# Two-helix minibinder against a four-helix bundle protein from Bacteroidota: a worked problem set

The target is a four-helix bundle protein from Bacteroidota.

Target sequence: MKKFETSENLQKSVLNIMFVMQENYSHYPEYKTIMMSLTTVSKELNLIRIKEITGELEASQGKIKNVPGTD
Starting binder: SREALTAAAYKNVNEGHARIAAHREKSFDEIGAMKKAGKSKEEVDKAIKDLPIWLVKQLIQQMKNLDEFEAALN

Structure prediction before any mutation:
Amino acid sequence: MKKFETSENLQKSVLNIMFVMQENYSHYPEYKTIMMSLTTVSKELNLIRIKEITGELEASQGKIKNVPGTD
Amino acid sequence: SREALTAAAYKNVNEGHARIAAHREKSFDEIGAMKKAGKSKEEVDKAIKDLPIWLVKQLIQQMKNLDEFEAALN
């Protein structure tokens, strides 16, 4: 179990916002810009997720020196 | 190899999002052309709404691709 909000969980939140925008806000002129911006956020979260996946092997080897005490 | 899998994951994300951006640009160009060609308001509005649906599907596929990468690496 992860100790922090993962990029995967953030990505799921991005998708939920996109679904709500699609269902309820498609008539607003801002709709297009918001959906495109969320796509960019999704890309960056995917790049972070790759680092989280590879970094978990380092974390399992006890390399985490900044682990917060908020388990 | 771990290095090869990681390089493939970065390539897949970067290339996948490049295709998404290119499709977005092409779709906006096509919507503009539809308006100039006098397509119906309903037809133009559908194209404007269909693009975000397509985008969400692509993002879901990107998440599935990373699930496979995680499984292969671990």

Every structure here is computed, and every effect on binding is presumably a sensible guess by a structure prediction model, not a laboratory result.

1. Problem: Leu66 and Glu70 sit on the binder's second helix. Does the L66A, E70D double variant show enhanced predicted affinity over the running best, here the starting binder?
Solution: No, predicted affinity is diminished, so the starting binder stays. In it, Leu66 packs against target Asn46, Arg49 and Ile50, while Glu70 forms a salt bridge with target Arg49 and touches Ile53. The model gives no trustworthy placement for the variant, so its new contacts cannot be read. Both mutations shorten a side chain, which plausibly weakens the packing, but the round cannot say which one matters more.

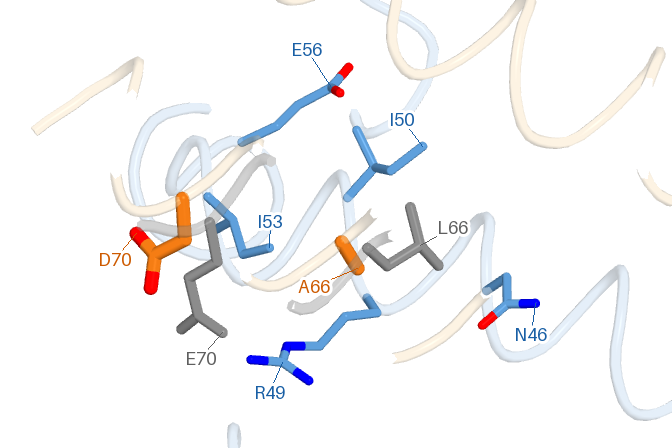
Close-up of L66A and E70D, with the old side chains gray, the new ones orange, and target Asn46, Arg49, Ile50, Ile53 and Glu56 blue. In every panel, a dashed line is a polar contact in that particular model; the text goes by what most predictions agree on, which may be fewer bonds.

2. Problem: Lys49 and Pro52 lie on the second helix. Is it correct to say that the K49N, P52F variant outperforms the running best in predicted binding?
Solution: Correct; it is predicted to outperform it by a wide margin, and both mutations carry forward. Pro52 packs only on target Tyr31. Phe52 reaches Tyr31, Lys32, Met35 and Met36, and its backbone hydrogen-bonds to Gln22. At position 49, a slight contact with Ser26 becomes slight contacts with Gln22, Ser26 and Tyr31. A likely reason is that a large aromatic side chain suits this mostly nonpolar patch, though the mutations are not tested apart.

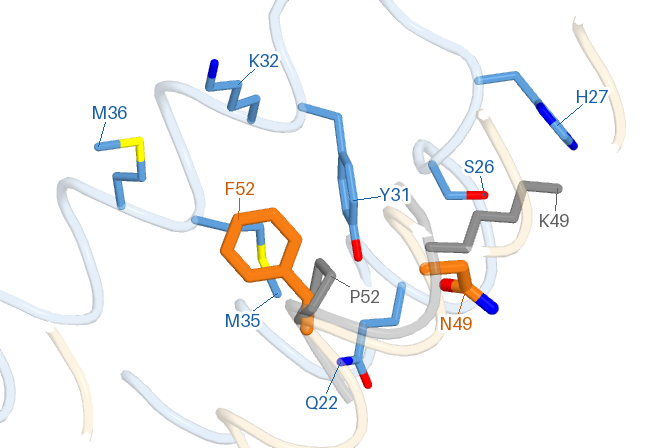
Close-up of P52F and K49N, with target Gln22, Ser26, His27, Tyr31, Lys32, Met35 and Met36.

3. Problem: Asn14 is on the first helix and Asp45 on the second. Does the N14E, D45F pair compromise predicted recognition of the target?
Solution: No, recognition is predicted to be about the same, and the running best stands. Asn14 only grazes target Lys43 and Leu47, whereas Glu14 makes a salt bridge with Lys43. Asp45 lies lightly against His27, whereas Phe45 packs on Ser26 and His27. Elsewhere, binder Val13 loses its contact with Ile50. The added contacts bring no predicted gain, perhaps because they lie at exposed, polar spots.

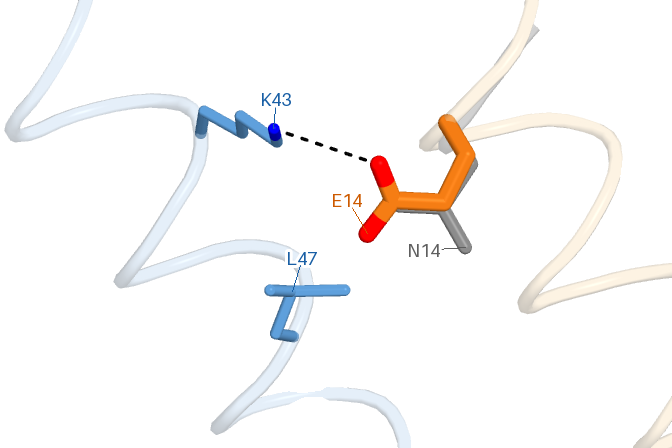
Close-up of N14E, with target Lys43 and Leu47.

4. Problem: Ala21 is on the first helix, and Phe52 is the aromatic residue already on the second. Describe how the A21V, F52Y variant is predicted to bind compared with the running best.
Solution: It is predicted to bind more tightly, so both mutations are kept. Phe52 packs on target Tyr31, Lys32, Met35 and Met36; Tyr52 settles instead on Met18, Phe19 and Gln22, and the backbone hydrogen bond to Gln22 goes. Neither Ala21 nor Val21 holds a steady contact. Nearby, binder Arg24 gains a hydrogen bond to the backbone of Met36, while Val56 gives up Met18 and Phe19. Tyrosine keeps the aromatic ring and adds polarity, which may suit this mixed surface, but the gain belongs to the pair.

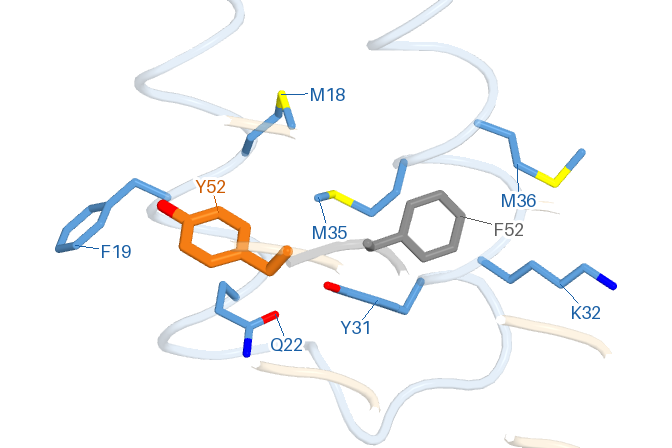
Close-up of F52Y, with target Met18, Phe19, Gln22, Tyr31, Lys32, Met35 and Met36.

5. Problem: Tyr10 sits on the first helix and Glu70 on the second. True or false: relative to the running best, Y10L with E70K would favor predicted binding.
Solution: False; the pair is predicted to disfavor binding strongly, and it is dropped. Tyr10 packs on target Leu47 and Ile50, but Leu10 keeps only Ile50. Glu70 has a salt bridge with Arg49, which Lys70 loses while still touching Ile53. Putting a positive charge near Arg49 is a plausible fault, even though it also removes the like-charge closeness between Glu70 and target Glu56. The two mutations cannot be separated.

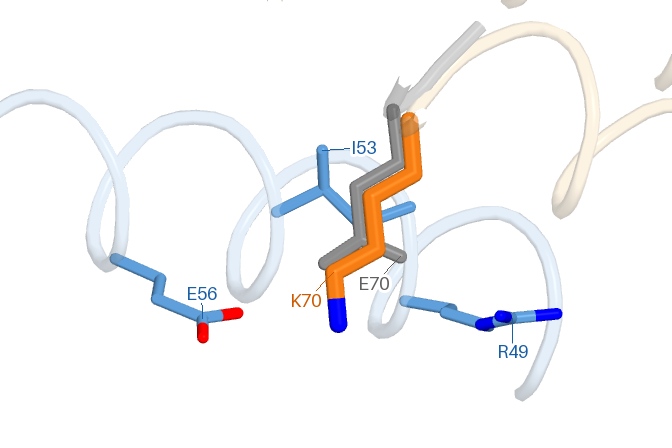
Close-up of E70K, with target Arg49, Ile53 and Glu56.

6. Problem: Ala9 and Tyr10 are neighbors on the first helix. Would it be possible to tell how predicted binding shifts, if at all, with A9G and Y10S together?
Solution: It shifts downward, so the running best stays. Ala9 packs on target Ile50 and Tyr10 on Leu47 and Ile50; Gly9 and Ser10 keep only slight contact with those same residues. Binder Thr6 gains a hydrogen bond to Thr54, but that does not rescue the prediction. The likely reason is lost nonpolar surface against Leu47 and Ile50, shared between the two mutations in unknown proportion.

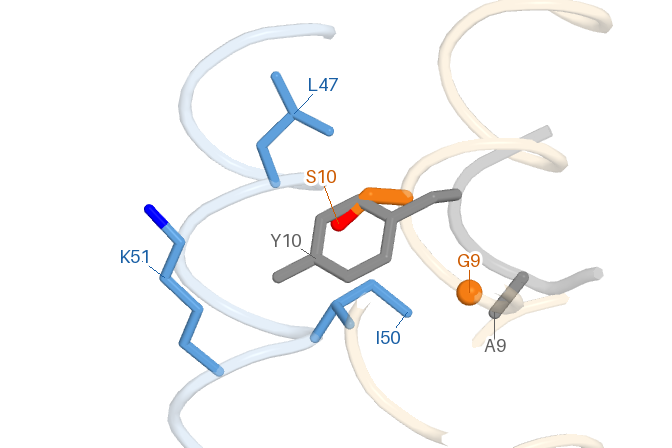
Close-up of Y10S and A9G, with target Leu47, Ile50 and Lys51.

7. Problem: His17 is on the first helix and Asn49 on the second. Does the H17Y, N49S variant show enhanced predicted affinity over the running best?
Solution: No, it is diminished in the prediction, and neither mutation is kept. His17 packs on target Thr40 and Lys43. Tyr17 keeps both, adds Met36 and Thr39, and hydrogen-bonds to Thr40. Asn49 has a hydrogen bond to Gln22, while Ser49 makes no steady contact. Binder Arg24 also loses its hydrogen bond to the backbone of Met36. Those losses may contribute, but the contacts do not settle why a richer position 17 fails to help.

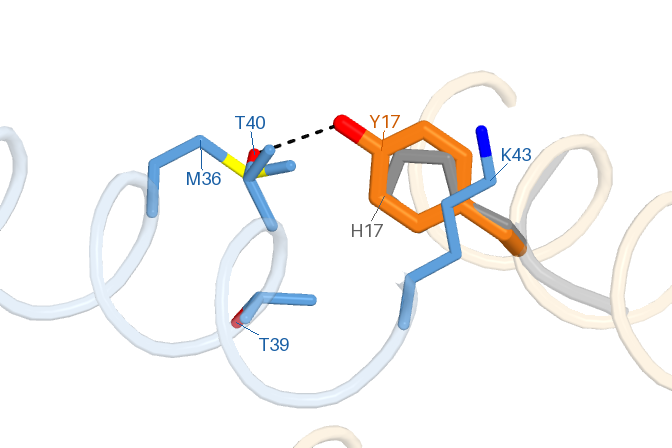
Close-up of H17Y, with target Met36, Thr39, Thr40 and Lys43.

8. Problem: Leu66 is on the second helix, and Asn74 is the binder's last residue, in a loop. Is it correct to say that the L66M, N74V variant outperforms the running best in predicted binding?
Solution: Incorrect; it is predicted to underperform, and the running best is unchanged. Leu66 packs on target Asn46, Arg49 and Ile50. Met66 holds all three and adds Ile53. Asn74 makes slight contact with Leu57, which Val74 loses. The contacts do not explain the drop, since the loss at the chain end looks small.

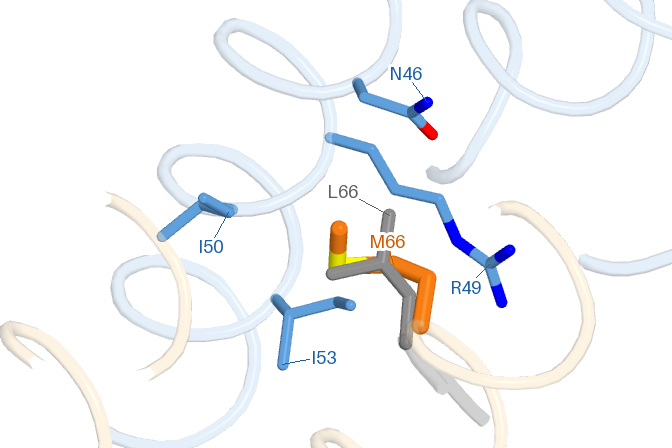
Close-up of L66M, with target Asn46, Arg49, Ile50 and Ile53.

9. Problem: Leu66 and Phe69 both sit on the second helix. Do L66Y and F69Y together compromise predicted recognition of the target?
Solution: Yes, recognition is predicted to be badly compromised, and the pair is discarded. Leu66 packs on target Asn46, Arg49 and Ile50, whereas Tyr66 has no steady contact. Phe69 packs on Ile50, Ile53 and Thr54; Tyr69 touches Ile53 and Leu57. The whole binder is placed differently, so a residue-by-residue comparison is loose. One inference is that a bulky tyrosine does not fit where Leu66 sits.

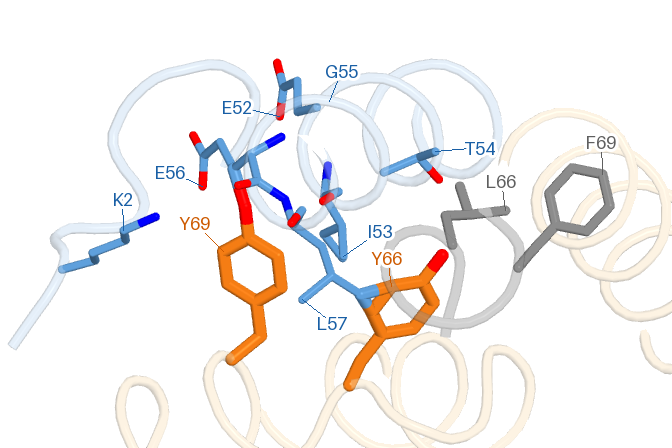
Close-up of F69Y and L66Y, the old binder laid onto the new pose, with target Lys2, Glu52, Ile53, Thr54, Gly55, Glu56 and Leu57.

10. Problem: Leu66 and Asp67 are adjacent on the second helix. Describe how the L66M, D67N variant is predicted to bind compared with the running best.
Solution: It is predicted to bind more weakly, so nothing carries forward. Met66 again keeps target Asn46, Arg49 and Ile50 and adds Ile53. Asp67 has a salt bridge with Arg49 but lies near the like-charged Glu8; Asn67 eases that repulsion and keeps only a hydrogen bond to Arg49. Trading a charged pairing for a neutral one may cost more than the relief returns, though L66M could share the blame.

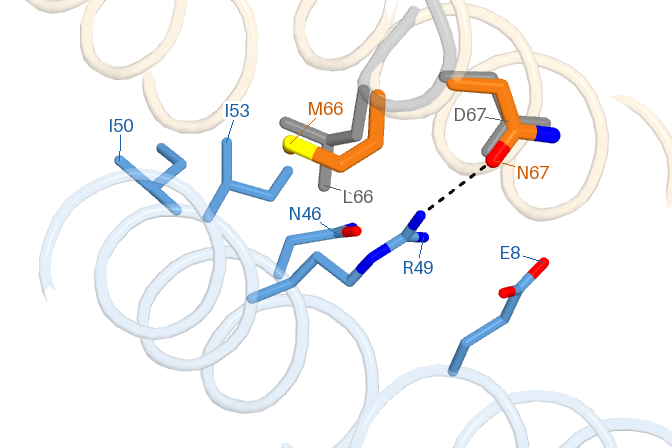
Close-up of L66M and D67N, with target Glu8, Asn46, Arg49, Ile50 and Ile53.

11. Problem: Val13 is on the first helix and Leu59 on the second. True or false: relative to the running best, V13M with L59K would favor predicted binding.
Solution: False; it is predicted to disfavor binding strongly, and the running best remains. Met13 packs on target Asn46 and Leu47 just as Val13 does. Leu59 packs on Leu15, Met18 and Ser42, while Lys59 loses Met18 and gains a hydrogen bond to Ser42. A charged side chain beside Leu15 and Met18 is a plausible cause, but V13M is not cleared by this paired test.

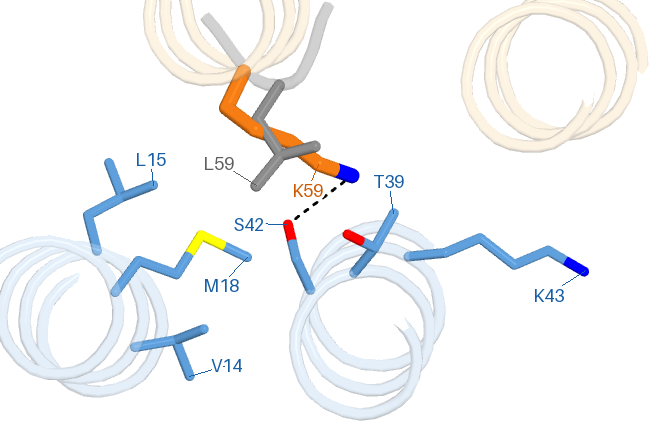
Close-up of L59K, with target Val14, Leu15, Met18, Thr39, Ser42 and Lys43.

12. Problem: Ile48 and Phe69 are on the second helix. Would it be possible to tell how predicted binding shifts, if at all, with I48W and F69H?
Solution: It shifts sharply downward, and both mutations are dropped. Ile48 packs on target Tyr31, whereas Trp48 moves to Lys32. Phe69 packs on Ile50, Ile53 and Thr54, whereas His69 has no steady contact. Losing a nonpolar ring beside two isoleucines is a reasonable explanation, with the share due to Trp48 unknown.

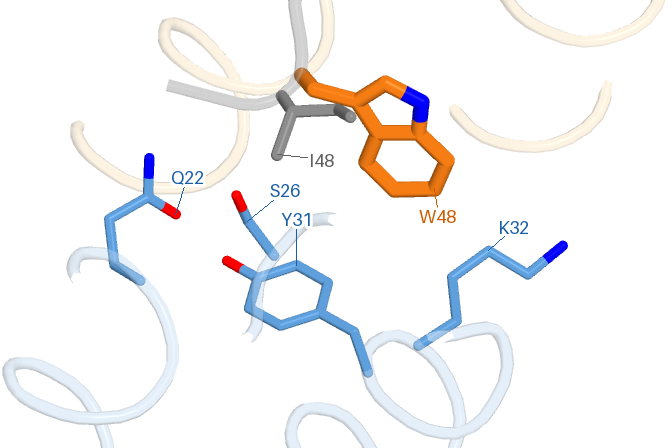
Close-up of I48W, with target Gln22, Ser26, Tyr31 and Lys32.

13. Problem: Phe28 is on the first helix and Asp45 on the second. Does the F28Y, D45Y variant show enhanced predicted affinity over the running best?
Solution: No, the prediction is diminished affinity, and the running best stays. Phe28 packs on target Tyr31 and Lys32, but Tyr28 keeps only Lys32. Tyr45 packs on His27, which Asp45 merely grazes. Binder Arg24 also loses its hydrogen bonds to Thr39 and the backbone of Met36. The lost Tyr31 contact may matter, but the pair leaves the cause open.

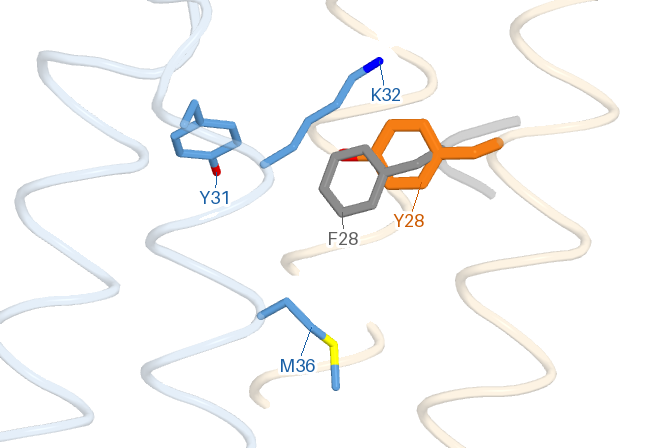
Close-up of F28Y, with target Tyr31, Lys32 and Met36.

14. Problem: Arg24 is on the first helix. Is it correct to say that the R24M variant outperforms the running best in predicted binding?
Solution: Correct; it is predicted to outperform it, and R24M carries forward. Arg24 packs on target Met36 and hydrogen-bonds to Thr39 and the backbone of Met36. Met24 gives up those hydrogen bonds and packs on Met35, Met36 and Thr39, while binder Val21 now reaches Met36 too. An uncharged, nonpolar side chain probably suits the two methionines better. As a single mutation, it earns the predicted gain itself.

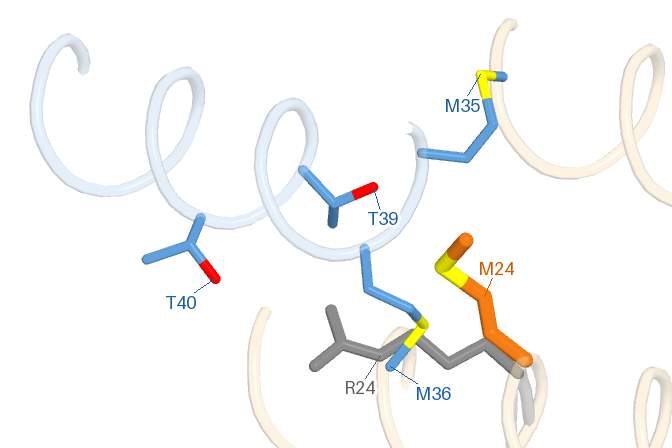
Close-up of R24M, with target Met35, Met36, Thr39 and Thr40.

15. Problem: Ile48 and Phe69 are on the second helix. Does I48L with F69Y compromise predicted recognition of the target?
Solution: No, recognition is predicted to be about the same, and the running best is kept. Leu48 retains target Tyr31 and adds Ser26. Tyr69 retains Ile50 and Ile53 but loses Thr54. Binder Asn49 also loses its hydrogen bond to Gln22. The replacements stay close to the originals in size and character, which may be why little changes.

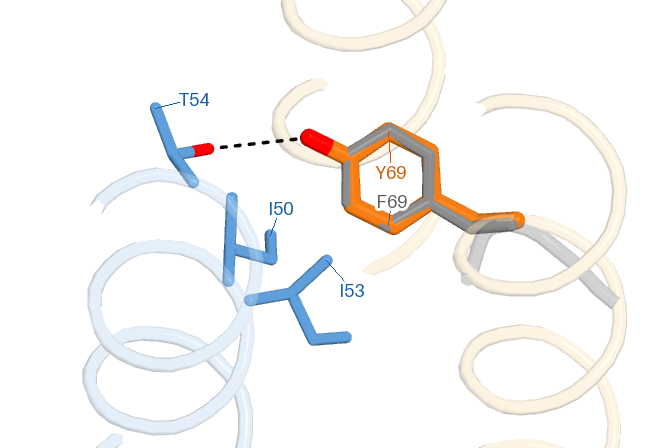
Close-up of F69Y, with target Ile50, Ile53 and Thr54.

16. Problem: Met63 is on the second helix. Describe how the M63Q variant is predicted to bind compared with the running best.
Solution: It is predicted to bind about as the running best does, so Met63 stays. Met63 packs on target Gln11 and Leu15. Gln63 keeps Gln11, loses Leu15, and gains hydrogen bonds to Asn46 and Arg49. New polar contacts seem to offset the lost nonpolar one.

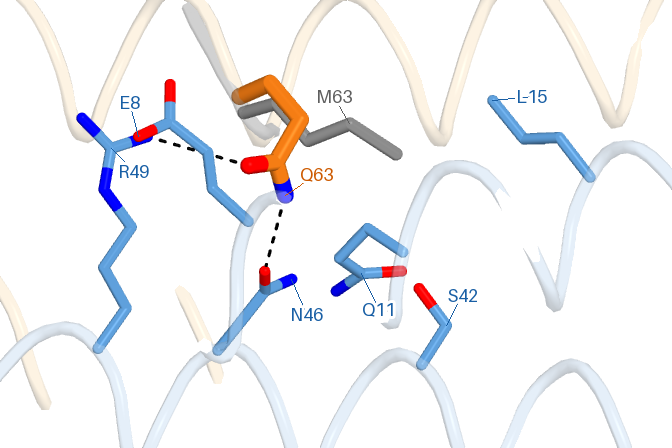
Close-up of M63Q, with target Glu8, Gln11, Leu15, Ser42, Asn46 and Arg49.

The overall best is therefore the binder from round 14, carrying A21V, R24M, K49N and P52Y relative to the start. It is predicted to bind far better than the starting binder, with a confidently modelled interface.

Final binder: SREALTAAAYKNVNEGHARIVAHMEKSFDEIGAMKKAGKSKEEVDKAINDLYIWLVKQLIQQMKNLDEFEAALN

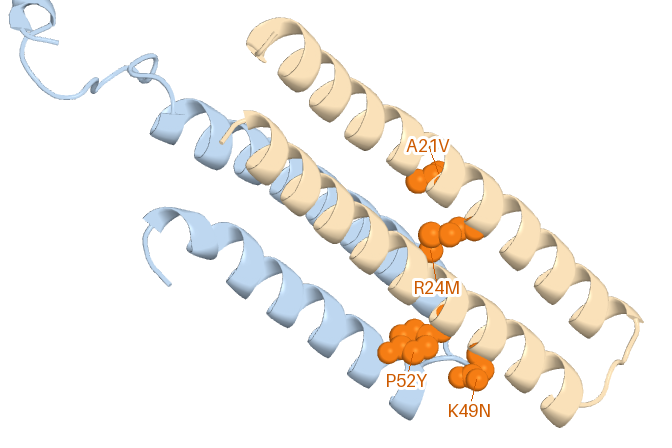
The whole final complex, with the target pale blue, the binder pale orange, and the side chains that differ from the start shown as orange spheres.

What this target wants from a binder

The predictions favor a nonpolar seam with charges at its edge. On the first helix, methionine at 24 is the clearest lesson, facing target Met35, Met36 and Thr39. Tyr10 is best left aromatic beside Leu47 and Ile50, since leucine and serine both appear in weakened pairs. On the second helix, position 52 favors an aromatic residue over proline, and tyrosine is the best version seen, though each step came with a partner mutation.

Leu66 is worth keeping: alanine, methionine and tyrosine all appear in losing pairs, although methionine's contacts look sound. Keep 59 nonpolar against Leu15 and Met18, and 69 aromatic against Ile50 and Ile53; tyrosine there is tolerated alongside I48L, while histidine appears in a strongly weakened pair. Position 63 accepts methionine or glutamine.

Near target Arg49, the predictions favor acidic residues at 67 and 70. Avoid a positive charge at 70, a lysine at 59, and small or polar replacements where the binder meets Leu47 and Ile50. Extra contacts alone are no guarantee, as positions 14, 17 and 45 show. Most of these lessons rest on paired mutations, so single changes would be the natural next test.